# Mutations in a Minibinder Against a Novosphingobium TonB C-Terminal Domain-Containing Protein

The target was a TonB C-terminal domain-containing protein from Novosphingobium.

Target sequence, possibly a single domain: MLALGLILLQQAVATPPVVTAPPAPLLPPPQSAVETLPRGPRPRNGPAGWIQPGDYPALAVKNGESGTAGFTLTIDAKGKVTSCVIMATSGSAALDRATCDLLSARAAFDPALDGAGKPVASRYSNRTRWILPPPATLPQPGELIFHYVVETDGRQTECRVEKATGAMEARFKQIGEGCPAVRFREPFKDAQGNPVRRHVTLRQSLVVEP

Starting minibinder sequence: QTYRVTARLERTTDGDDADDDDGGVKIYQVSEIVPPTAPLDDVIRKLRKAARAKGILSQFPFR

Modelled complex:
Amino acid sequence: MLALGLILLQQAVATPPVVTAPPAPLLPPPQSAVETLPRGPRPRNGPAGWIQPGDYPALAVKNGESGTAGFTLTIDAKGKVTSCVIMATSGSAALDRATCDLLSARAAFDPALDGAGKPVASRYSNRTRWILPPPATLPQPGELIFHYVVETDGRQTECRVEKATGAMEARFKQIGEGCPAVRFREPFKDAQGNPVRRHVTLRQSLVVEP
Amino acid sequence: QTYRVTARLERTTDGDDADDDDGGVKIYQVSEIVPPTAPLDDVIRKLRKAARAKGILSQFPFR
């Protein structure tokens, strides 16, 4: 037995994922209406825009939770959502809660019309598939600190890495270099213009801001 | 949503330098705006392009 809670076909005909029955035999339309009546509610500016990738609950992302939530909205005669019930769990309480919270806040409808074209309360059933977003590819903030000496002839010696964190650590390991070849063309000079040996500290940091 | 990624380089030397009036500290910085799905290689390439445009690419020892 198909679920007769499908408002799209009112009472007698079909479910939203499947049209399970032919339309009723045509009766003369009401003189005031040119559209097929009765009709179910019609989504406005959706459903594609009601839930967006950025809405994925942070805890569900952290826990690797995904799934499909089946829901039923109750819609009043003005087209507003008045309730949301999860009819089939996604397997995640966080995703189920987010589904109803978002749809209750954002879903809007042209209301259902009865056989006389009068707006009436109705229900809308559908599913939300929560697909984990791809892992963030932005570099994590971090820094790379290393020390070296510039000799009186301009050579770089005594290079050592003090710290490497975040994206700087990952990149450093990926390229396999212990210390970068940093070359100064001229040695450092004292106040008299004579070449001098200097210790150099480089701190390279990467900052990521929303 | 977009993100600002900033690469900052701080170079500190010991002692006084004849052409350095800030005690041997020099700071270089570049920023780029990237989407949240930008691969690390693309972010680095954009930051290096920005550093080249400012004439400071040679100051960033990592690519």

Binding was never measured; all structures and outcomes described here were computed predictions.

Round 1. Glycine in place of the binder's Asp16 was compared with the starting design, and the mutant had the advantage in predicted binding. Both residues hydrogen-bonded to the target's Arg198 through the backbone of this loop. Nearby, the binder's Arg11 gained contact with the target's Phe188, and its Asp17 and Ala18 engaged the target's Lys189. Glycine's flexibility may have let the loop settle against this surface. The mutation was carried forward.

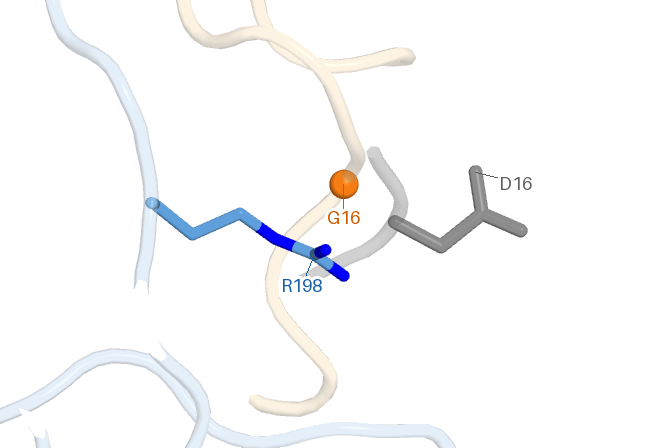
Glycine in place of Asp16, with the old side chain gray, the new residue orange and the target's Arg198 blue. These views use one predicted model apiece and draw its polar contacts as dashes; the discussion ignores those that don't recur across predictions.

Round 2. When valine was introduced in place of the binder's Thr2, predicted binding stayed about level with the best design so far. Threonine, in the loop before the first strand, only grazed the target's Glu209 and Pro210, and valine grazed Pro210 alone, so the more hydrophobic side chain probably had little to bury against. Thr2 was retained.

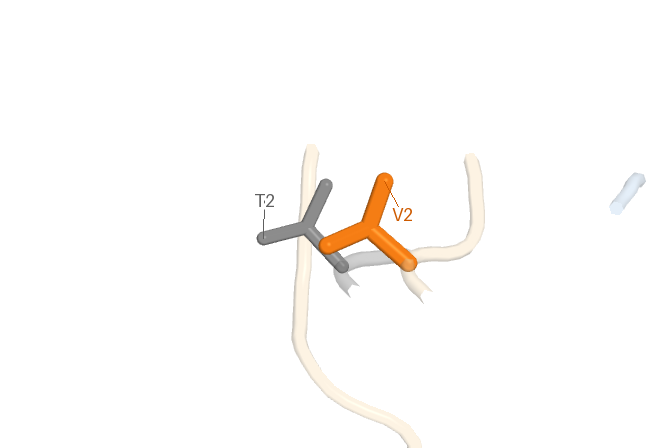
Valine in place of Thr2, with no target residue near enough to be drawn.

Round 3. In the model, lysine in place of the binder's Arg4 left it no more or less adherent than the best design so far. Either residue paired its backbone with that of the target's Glu209. Such strand pairing does not directly involve the side chain, which may explain the tolerance. Arg4 stayed.

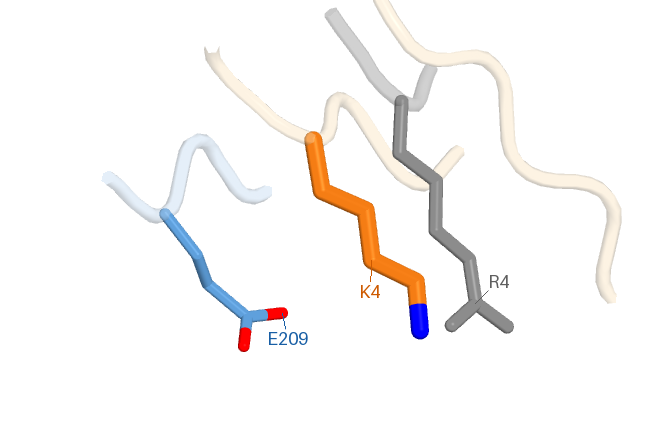
Lysine in place of Arg4, beside the target's Glu209.

Round 4. Aspartate in place of the binder's Arg63 was classed as neutral for predicted affinity, relative to the best design so far. The terminal arginine had no lasting contact, whereas aspartate formed a backbone hydrogen bond to the target's Arg171. The binder's Pro61 meanwhile lost its packing with the target's Phe146 and Pro180, possibly offsetting the gain. The mutation was set aside.

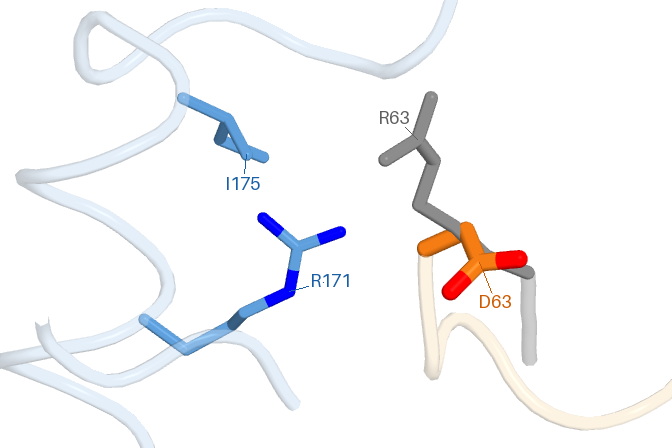
Aspartate in place of Arg63, with the target's Arg171 and Ile175.

Round 5. Given histidine in place of the binder's Asp14, the model expected binding much like that of the best design so far. Histidine preserved this loop's backbone pairing with the target's His199, lost another hydrogen bond to it, and reached the adjacent Val200 and Thr201, hydrogen-bonding to the latter. The binder's Arg11 and Asp17, however, both left the target's Phe188, suggesting an even trade. Asp14 was retained.

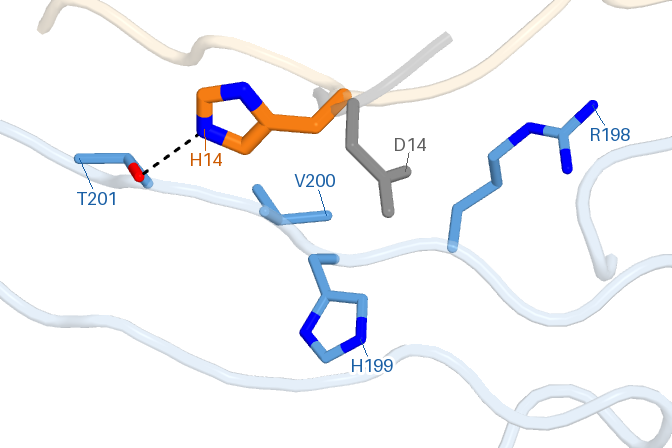
Histidine in place of Asp14, with the target's Arg198, His199, Val200 and Thr201.

Round 6. Set against the best design so far, threonine in place of the binder's Pro39 came out ahead in predicted binding. Proline, just before the helix, had no stable contact, and threonine merely brushed the target's Thr137 and Pro139. The benefit was probably indirect, with a less constrained backbone letting the helix adjust: the binder's Leu40 now lay against the target's Ala167 and Arg171. The binder's Arg63 also reached the target's Pro180. Thr39 was carried forward with Gly16.

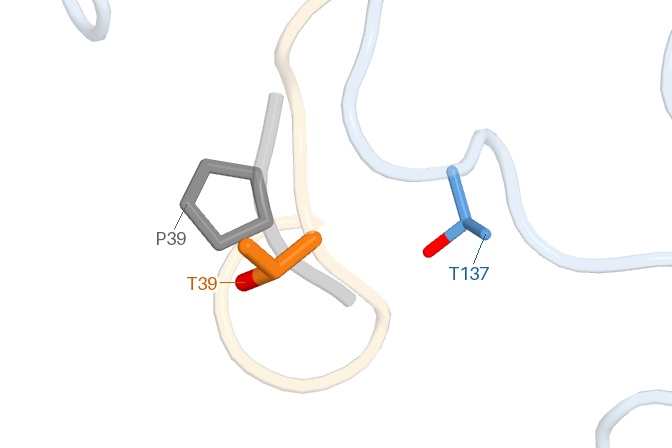
Threonine in place of Pro39 near the target's Thr137, with the old binder laid onto the new pose.

Round 7. When glutamate was introduced in place of the binder's Arg45, computed binding remained close to that of the best design so far. Neither residue at this helical position held a contact with the target, which probably made the charge reversal tolerable. The preceding binder loop gained contacts with the target's Pro134 and Thr137, without evident benefit. Arg45 stayed.

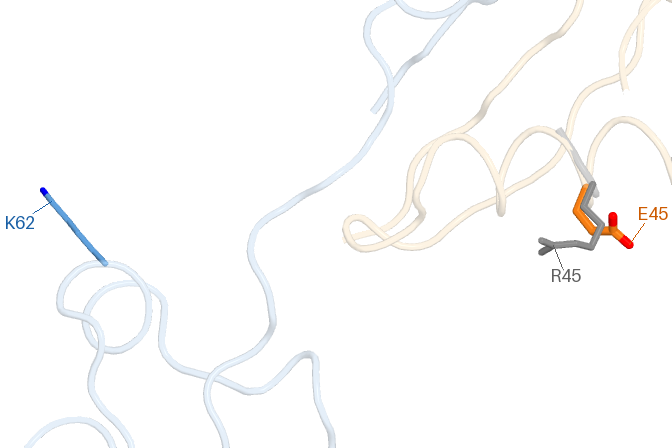
Glutamate in place of Arg45, with the target's Lys62.

Round 8. Glutamine in place of the binder's Arg11 made it, by prediction, neither more nor less adherent than the best design so far. From the first strand, arginine rested on the target's Phe188, Val200 and Leu202, while the shorter glutamine kept the last two. Covering those aliphatic residues apparently mattered more than carrying a charge. The mutation was not adopted.

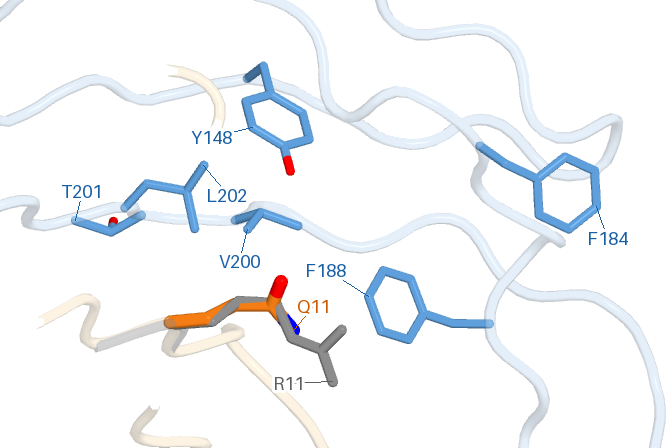
Glutamine in place of Arg11, among target residues including Phe188, Val200 and Leu202.

Round 9. Proline in place of the binder's Arg63 was predicted to be affinity-neutral against the best design so far. Arginine by now lay against the target's Ile175 and Pro180 and made a backbone hydrogen bond to its Arg171. Proline kept only a glancing contact with Arg171, suggesting that these terminal interactions contributed little. It was not carried forward.

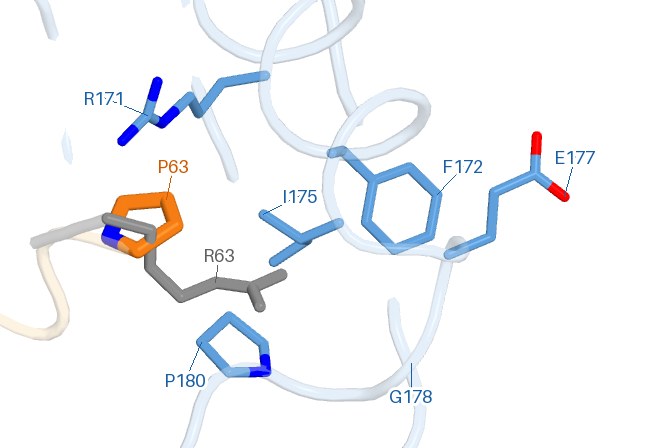
Proline in place of Arg63, with target residues including Arg171, Ile175 and Pro180.

Round 10. With tyrosine in place of the binder's Ala18, the model expected essentially no change in binding from the best design so far. Both loop residues touched the target's Lys189 and paired with its backbone, and tyrosine extended to the neighbouring Asp190 and Ala191. This largely polar target loop may have offered an aromatic ring little reward. Ala18 was retained.

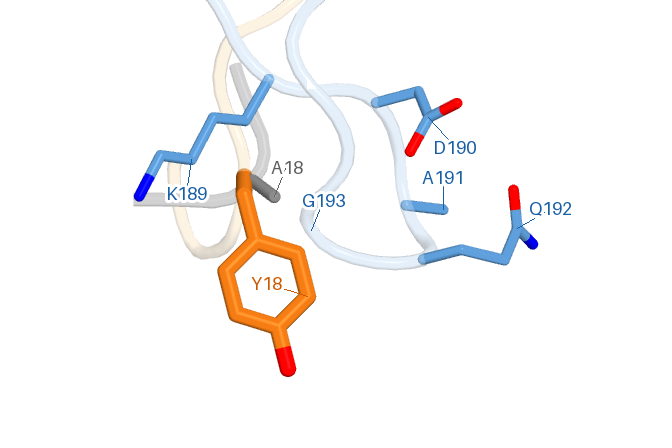
Tyrosine in place of Ala18, beside the target's Lys189 through Gly193.

Round 11. Tyrosine in place of the binder's Pro61 tied with the best design so far in predicted binding. Proline, in the terminal loop, contacted the target's Phe146, Pro180 and Gln204. Tyrosine packed against the target's Leu144, Phe146, Phe172 and Pro180, bonded to the backbone of its Gly178, and made a backbone hydrogen bond to its Gln204. The contacts did not explain why this fuller fit brought no gain. Pro61 stayed.

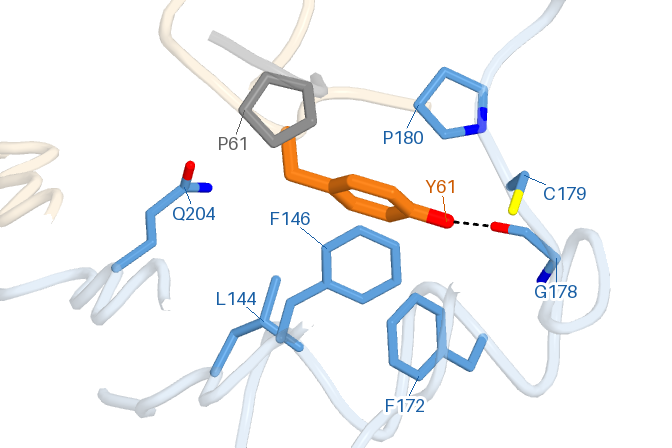
Tyrosine in place of Pro61, among target residues including Leu144, Phe146, Phe172 and Pro180.

Round 12. When aspartate was introduced in place of the binder's Gly15, predicted binding weakened relative to the best design so far. Glycine had lightly touched the target's Arg198, but aspartate held no contact despite its complementary charge. The binder's Arg11, Thr13 and Asp14 lost packing with the target's Phe188, Val200 and Arg198, respectively. The loop may have needed a backbone shape that glycine adopts more readily. Gly15 was retained.

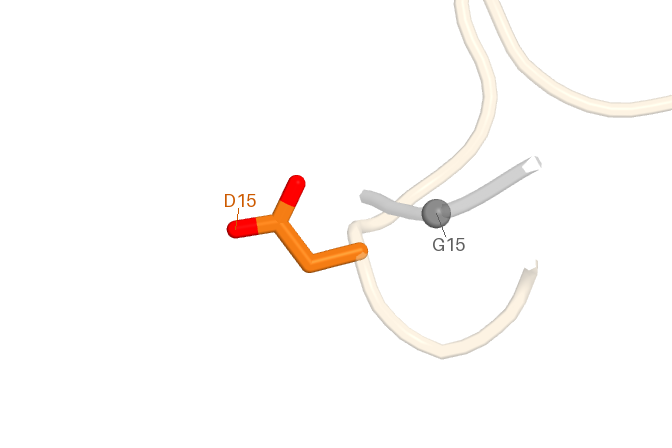
Aspartate in place of Gly15, with the old binder laid onto the new pose and no target residue near enough to be drawn.

Round 13. As modelled, glutamate in place of the binder's Arg4 left it about as adherent as the best design so far. Backbone pairing with the target's Glu209 survived, although two negative charges now sat close together. As with lysine, the backbone seemed to be what counted at this strand position. Arg4 again stayed.

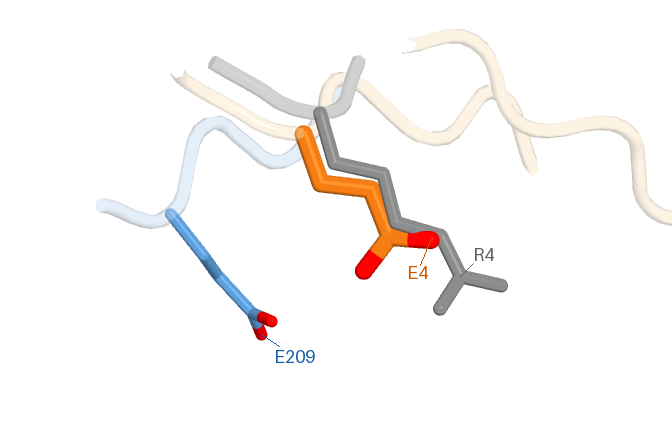
Glutamate in place of Arg4, beside the target's Glu209.

Round 14. Leucine in place of the binder's Arg63 was predicted to be affinity-enhancing against the best design so far. It kept the backbone hydrogen bond to the target's Arg171 but gave up packing with the target's Ile175 and Pro180, so its own contacts did not explain the gain. Shifts elsewhere may have contributed: the binder's Ala38 paired with the backbone of the target's Leu138, and its Thr39 and Leu40 settled against the target's Thr137 and Ala170, although its Asp41 lost a salt bridge to Arg171. Leu63 was carried forward.

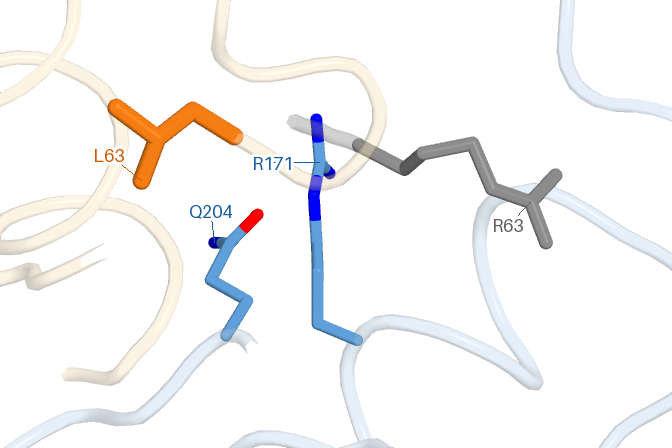
Leucine in place of Arg63 near the target's Arg171 and Gln204, with the old binder laid onto the new pose.

Round 15. Given aspartate in place of the binder's Ala18, the model expected binding similar to that of the best design so far. Aspartate lost alanine's packing and backbone pairing with the target's Lys189, and the binder's Asp17 also let go of that region. New contacts from the binder's Thr13 and Asp14 to the target's Arg198 may have compensated. Ala18 was retained.

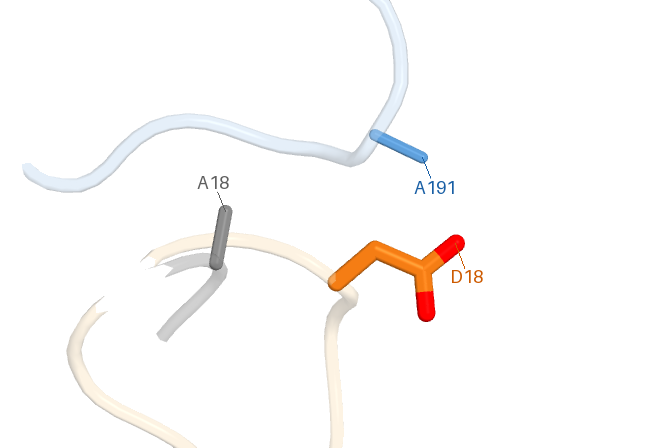
Aspartate in place of Ala18 near the target's Ala191, with the old binder laid onto the new pose.

The best design overall carried glycine in place of Asp16, threonine in place of Pro39 and leucine in place of Arg63. Its predicted binding was far better than that of the starting design, and its interface was modelled with confidence.

Final minibinder sequence: QTYRVTARLERTTDGGDADDDDGGVKIYQVSEIVPPTATLDDVIRKLRKAARAKGILSQFPFL

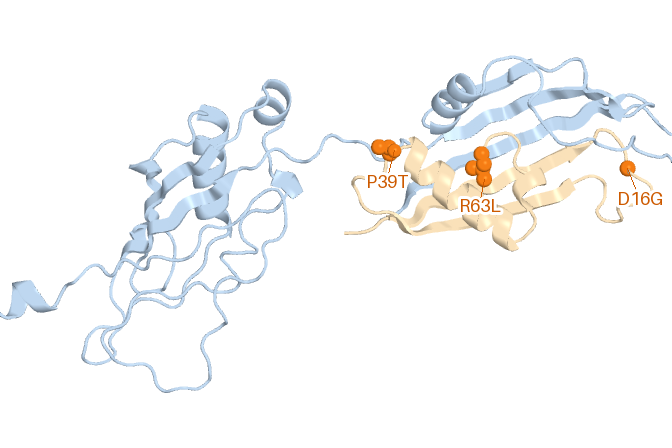
The whole final complex, with the target pale blue, the binder pale orange and the side chains that differ from the start as orange spheres.

Taken together, the predictions favoured a binder that paired a strand with the target's His199 to Glu209 segment, through the backbones of binder positions 4, 6, 8, 10, 12 and 14. Side-chain identity mattered little at positions 4 and 14. Between these, the binder's Tyr3, Val5, Leu9, Arg11 and Thr13 supplied packing, suggesting a need for side chains with nonpolar surface; position 11 did not require a charge. The binder's aliphatic Leu40 and Val43 covered the target's Pro139, while its aromatic Phe62 occupied the patch formed by the target's Leu144, Phe146, Phe172, Ile175 and Pro180. Except at position 11, these packing roles were inferred from the structures alone.

The favoured mutations lay in the binder's loops. The predictions preferred glycine at positions 15 and 16, threonine over proline just before the helix, and leucine at the C-terminus, where aspartate and proline did no better than arginine. They argued for avoiding aspartate at positions 15 and 16, even with the target's Arg198 nearby, and gave no reason to enlarge positions 18 or 61 to tyrosine merely to add contacts.